# Nanobody variants against a putative MobA-like protein

The target was a putative MobA-like protein from Hyphomicrobiales.

Target sequence: MNPSSITVAAIILAAGRATRMRDHGHKLLAKFDGVPLIRRTVSIAMASRSSSVTVVTGYRRDDIENSIDGMGAHIVHNPNFSVGIGSSIVAGFSGSHVKSAAGAIIMLADMPKLETEHLNRLIAVFRENNGRSIVRAVSGSSPGHPVILPSTFYERVIALNGDFGARQIMDKSKGDTIEVDIGNAAIRDVDTPEAIIAAGGLLDQEASQTEL

Starting nanobody, numbered sequentially along the chain: QVQLQESGGGLVQPGGSLRLSCAASGFTFSGYAMSWVRQAPGEGREWVSYIVALGGRKYYADSVKGRFTIARDNVKNTLYLLMDSLKSDDTAVYYCARIRRVYEDDGDEPEYDVWGQGTQVTVSS

All structures and effects on binding described here were predicted from modelled interfaces, and none was measured.

## 1. L54I

Due to L54I, the predicted interaction was greatly reinforced. The leucine, in CDR2, had made no steady contact, whereas isoleucine settled against S43, M46 and A47 on a target helix. Next door, binder A53 gained packing and a backbone hydrogen bond with target M71. Since the two side chains are equal in size, shape probably mattered, with the β-branch fitting this largely nonpolar patch better. This variant became the working design.

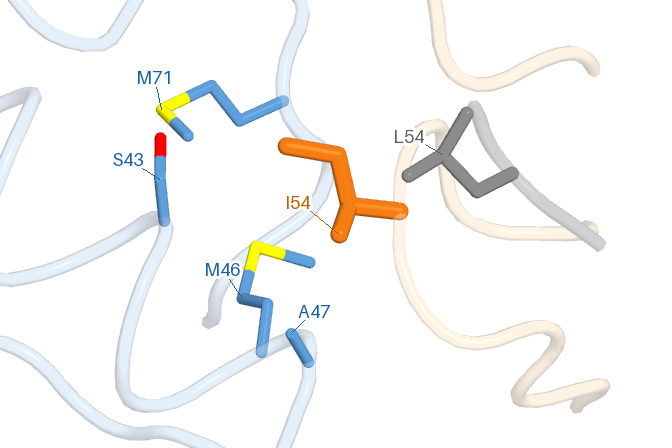
L54I near target S43, M46, A47 and M71, with the old binder laid onto the new pose, the old side chain gray, the new one orange and target residues blue. Only one of the repeated predictions is pictured each time, with dashes for its possible hydrogen bonds; the text goes by what most predictions agree on, which may be fewer bonds.

## 2. A33H/R100N

The computed effect of A33H/R100N on binding was strongly unfavorable. A33 in CDR1 and R100 in CDR3 had both formed backbone hydrogen bonds with target G70, and the arginine had also made a salt bridge to target D69 and a hydrogen bond to N66. The variant could not be placed reliably. Histidine may have crowded the close approach to the target loop, and asparagine lacks the charge for a salt bridge, but this step could not separate the two effects. Neither change was kept.

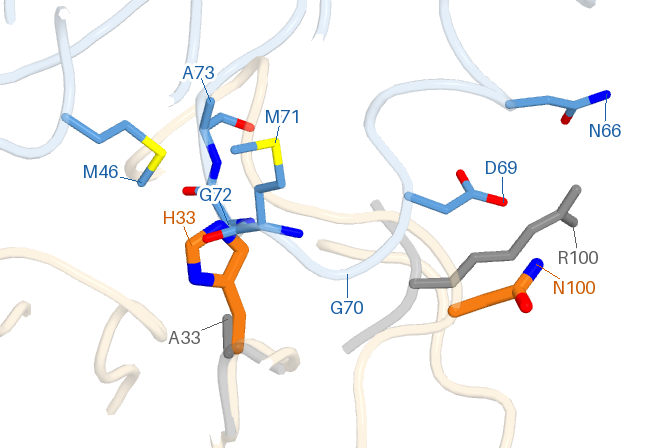
A33H/R100N laid onto the earlier pose, near target N66, D69, G70 and their neighbors.

## 3. R100Y

For the binder carrying R100Y, predicted association was disfavored relative to the working design. Tyrosine preserved the backbone hydrogen bond to target G70 and lay against D69, but the salt bridge to D69 and the hydrogen bond to N66 were gone. Packing alone apparently could not replace a positive charge beside this acidic residue, so the arginine stayed.

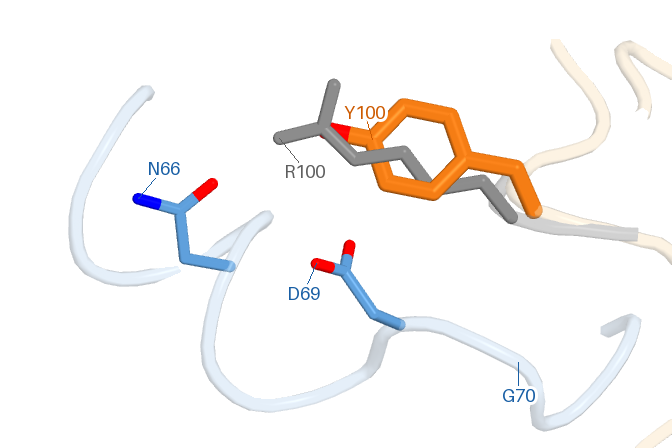
R100Y with target N66, D69 and G70.

## 4. V52T/Y112F

With V52T/Y112F, the modelled interaction was severely undermined. V52 in CDR2 had rested on target M46, while Y112 in CDR3 had no persistent target contact. No trustworthy pose emerged for the variant. Threonine would put a hydroxyl where a methyl had suited the methionine, and removing the tyrosine hydroxyl might have disturbed the binder's own structure. Either could have been responsible, and both were dropped.

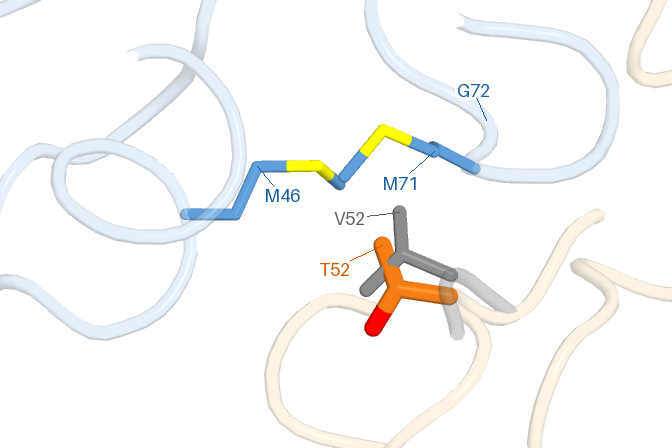
V52T laid onto the earlier pose, beside target M46, M71 and G72.

## 5. D108L

D108L had a favorable predicted effect on binding. The CDR3 aspartate had made no lasting contact with the target, but leucine packed against target H74 and H97. Histidine rings offer flat surfaces to a nonpolar side chain, which is also cheaper to remove from water than a carboxylate, and that plausibly explained the gain. D108L joined L54I in the working design.

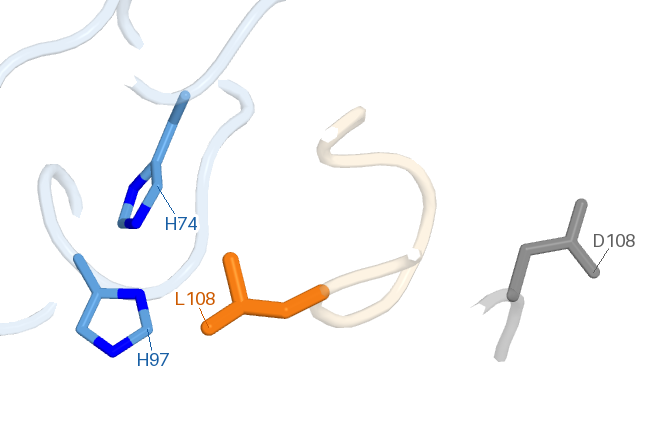
D108L with target H74 and H97, the old binder laid onto the new pose.

## 6. Y50N

With Y50N in the binder, computed association fell far below that of the working design. This CDR2 tyrosine had lain against target G72 and hydrogen-bonded to both its backbone and H74. The variant had no dependable pose. Asparagine can form hydrogen bonds too, but it was probably too short to reach these partners and could not fill the ring's space. Y50 was retained.

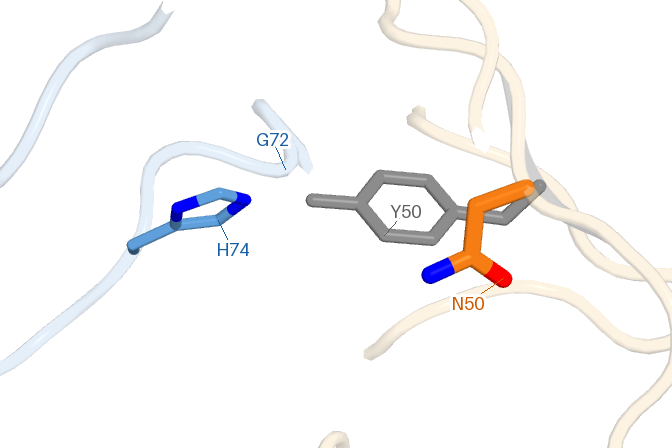
Y50N laid onto the earlier pose, with target G72 and H74.

## 7. I99P

I99P sharply weakened the predicted interaction. I99 in CDR3 had only grazed target G70, so lost contacts hardly explained why the variant could not be positioned with confidence. Proline restricts the backbone and removes an amide hydrogen, and it may have distorted the following stretch, R100 to E104, which carried much of the interface. The change was discarded.

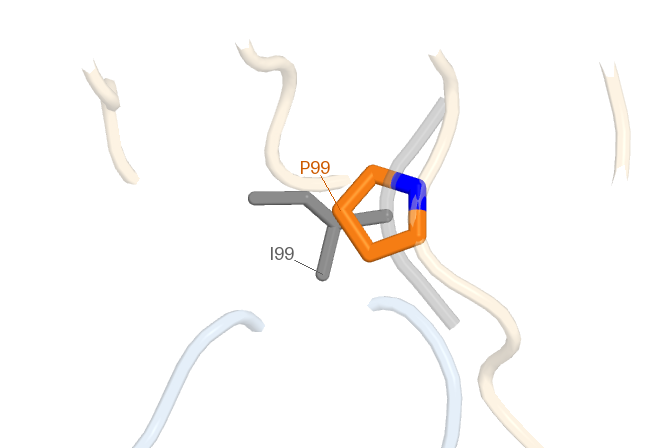
I99P laid onto the earlier pose, with no target residue near enough to draw.

## 8. Y50R/E104G

The expected effect of Y50R/E104G on binding was unfavorable. Arginine at binder position 50 still hydrogen-bonded to target H74 but gave up the tyrosine's contacts with G72. In CDR3, glycine kept the backbone hydrogen bond to target I75 while losing the glutamate's hydrogen bonds to H74 and S96 and its packing against G95. Binder L108 also lost contact with target H74 and H97. The cost could not be assigned to one change, and neither went forward.

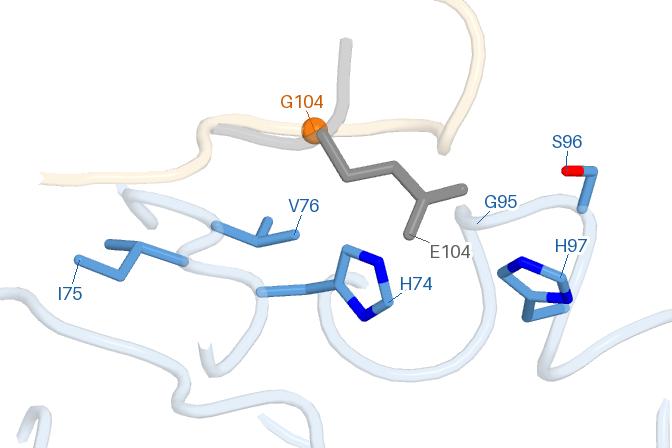
E104G with target H74, I75, V76, G95, S96 and H97.

## 9. V52Y

For the V52Y binder, predicted association was strongly disfavored against the working design. Tyrosine maintained the contact with target M46, reached G72 and hydrogen-bonded to the backbone of target V53, while binder Y59 gained a hydrogen bond to the backbone of target S51. However, binder A53 lost its backbone bond to target M71, and binder R57 and Y59 no longer packed against M46 and H74, respectively. The larger ring seems to have made its contacts at its neighbors' expense, and valine was kept.

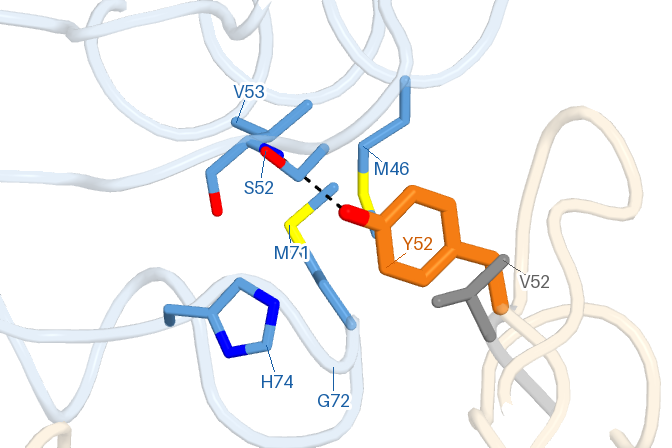
V52Y among target M46, S52, V53, M71, G72 and H74.

## 10. R101I

Due to R101I, the computed interaction was heavily undermined. This CDR3 arginine had formed salt bridges with target E65 and D69, hydrogen-bonded to N66, and packed along E65, D69 and I75. Isoleucine retained only the packing with E65 and I75. The charged tip thus appeared to supply much of the residue's value on this acidic surface, and R101 remained.

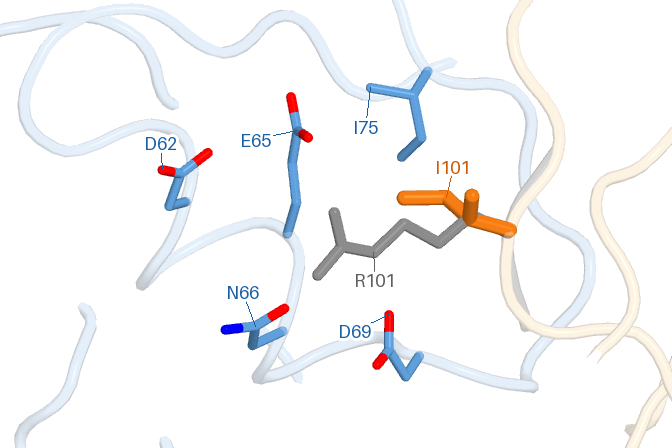
R101I with target D62, E65, N66, D69 and I75.

## 11. A53S

A53S was predicted to be unfavorable for binding. The CDR2 alanine had packed against target M71 and shared a backbone hydrogen bond with it, whereas serine held no steady contact. Serine has the same backbone groups, so its hydroxyl may have shifted the loop or been awkward to bury beside the methionine. The working design kept alanine.

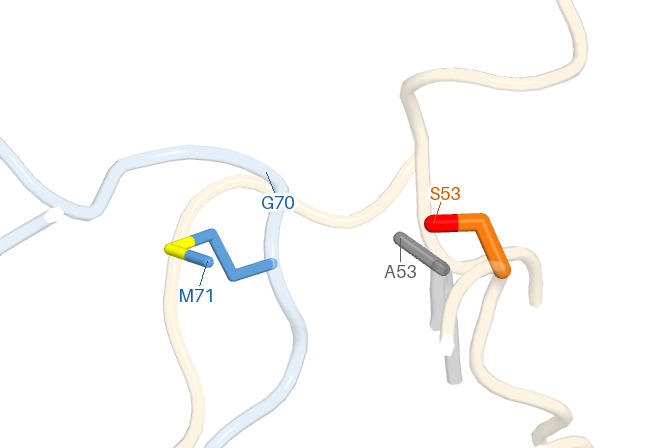
A53S beside target G70 and M71.

## 12. I54E/Y103N

For the binder carrying I54E/Y103N, modelled association was much poorer than for the working design. I54 had covered target S43, M46 and A47, and Y103 in CDR3 had packed against target E65 and I75 while hydrogen-bonding to E65. No convincing complex was obtained. A carboxylate would probably suit the helical patch poorly, and asparagine lacks the tyrosine's reach and surface, though their separate costs remained unknown. Both were set aside.

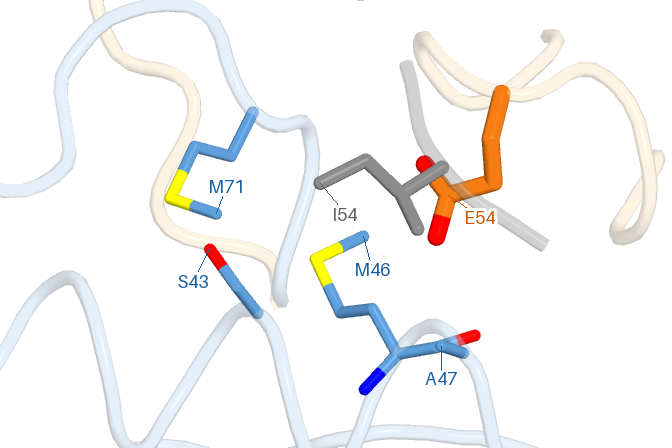
I54E laid onto the earlier pose, near target S43, M46, A47 and M71.

## 13. Y59N/E104H

Y59N/E104H weakened the predicted interaction. Y59 in CDR2 had leaned on target H74 and H97, and asparagine made no consistent contact. Histidine at binder position 104 kept the backbone bond to target I75 and packed against V76 and G95, but lacked the glutamate's hydrogen bonds to H74 and S96. Binder Y50 and A53 also lost their hydrogen bonds to the target, suggesting that the pair had unsettled the surrounding interface. It was not carried forward.

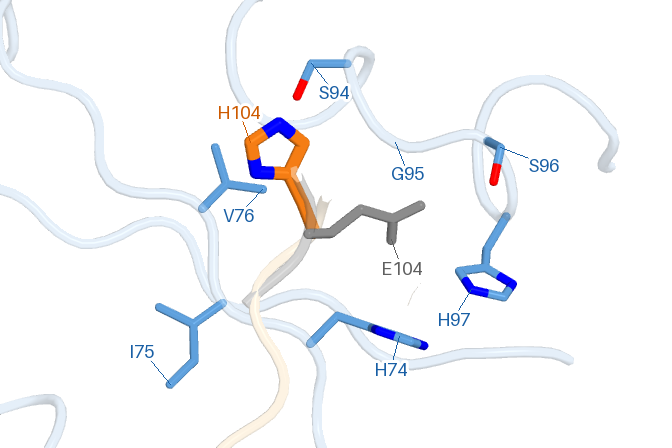
E104H with target H74 to V76 and S94 to H97.

## 14. Y59W/D105Y

The computed effect of Y59W/D105Y on binding was favorable. Tryptophan kept the packing against target H74 and H97 and extended it to target S52. In CDR3, D105 had had no steady partner, and the new tyrosine only brushed target R61. Binder V52 gained contact with target G72, although binder A53 lost its contacts with M71 and R101 stopped packing against D69 while keeping the salt bridge. The broader indole was a plausible source of the gain, but neither change was tried alone. Both entered the working design.

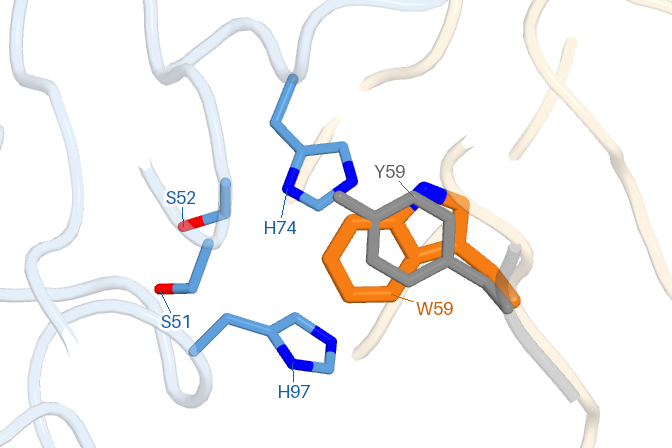
Y59W with target S51, S52, H74 and H97.

## 15. I99N

For the I99N binder, predicted association was strongly disfavored relative to the working design. The isoleucine had made only glancing contact with target G70 and G72, yet the variant had no reliable pose, so again the contacts offered little explanation. Taken with I99P, this suggested that the hydrophobic side chain helped support CDR3 from within the binder. I99 was kept.

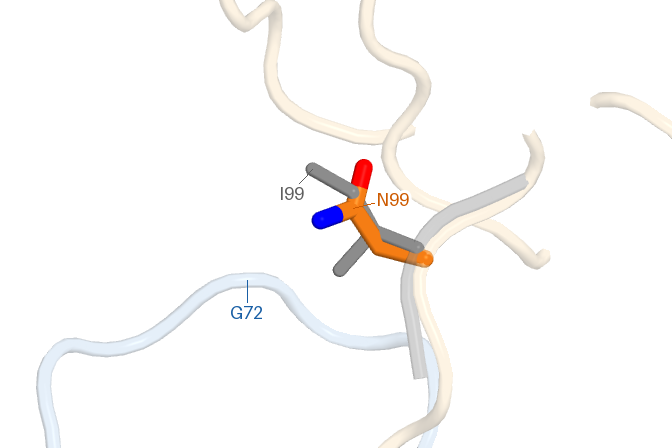
I99N laid onto the earlier pose, near target G72.

## The final design and what the target favors

The best design carried L54I/Y59W/D105Y/D108L. It had a confidently modelled interface and was predicted to bind far better than the start.

Final sequence: QVQLQESGGGLVQPGGSLRLSCAASGFTFSGYAMSWVRQAPGEGREWVSYIVAIGGRKWYADSVKGRFTIARDNVKNTLYLLMDSLKSDDTAVYYCARIRRVYEYDGLEPEYDVWGQGTQVTVSS

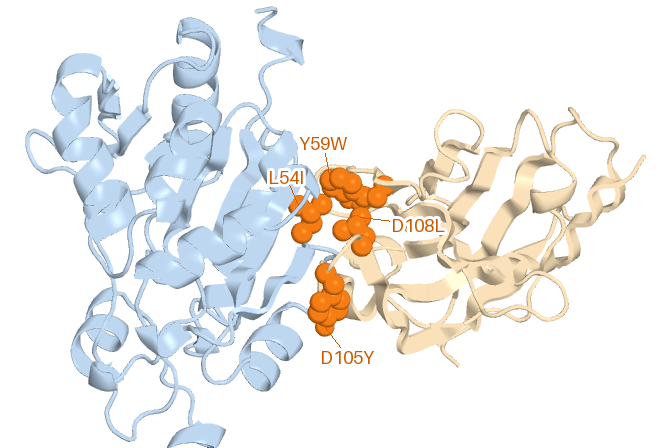
The whole final complex, with the target pale blue, the binder pale orange and side chains that differ from the start as orange spheres.

The predictions favored arginines at binder positions 100 and 101, facing target E65, N66 and D69, and well-fitted nonpolar residues around target M46: isoleucine at 54 and a compact valine at 52. Around target H74 and H97, they favored tyrosine at 50, leucine at 108 and, on the evidence of paired changes only, glutamate at 104 and a large aromatic at 59. The best design also kept binder Y103 against target E65 and I75, backbone hydrogen bonds to target G70 and I75, and the hydrogen bonds from binder R57 to the target's S48 to S51 loop, although R57 was never varied.

The predictions argued against removing the CDR3 arginines' charge, shortening Y50, putting a bulky ring at 52, adding a hydroxyl at 53, or replacing I99 with proline or a small polar residue. The designs that gained added hydrophobic packing while leaving the salt bridges in place.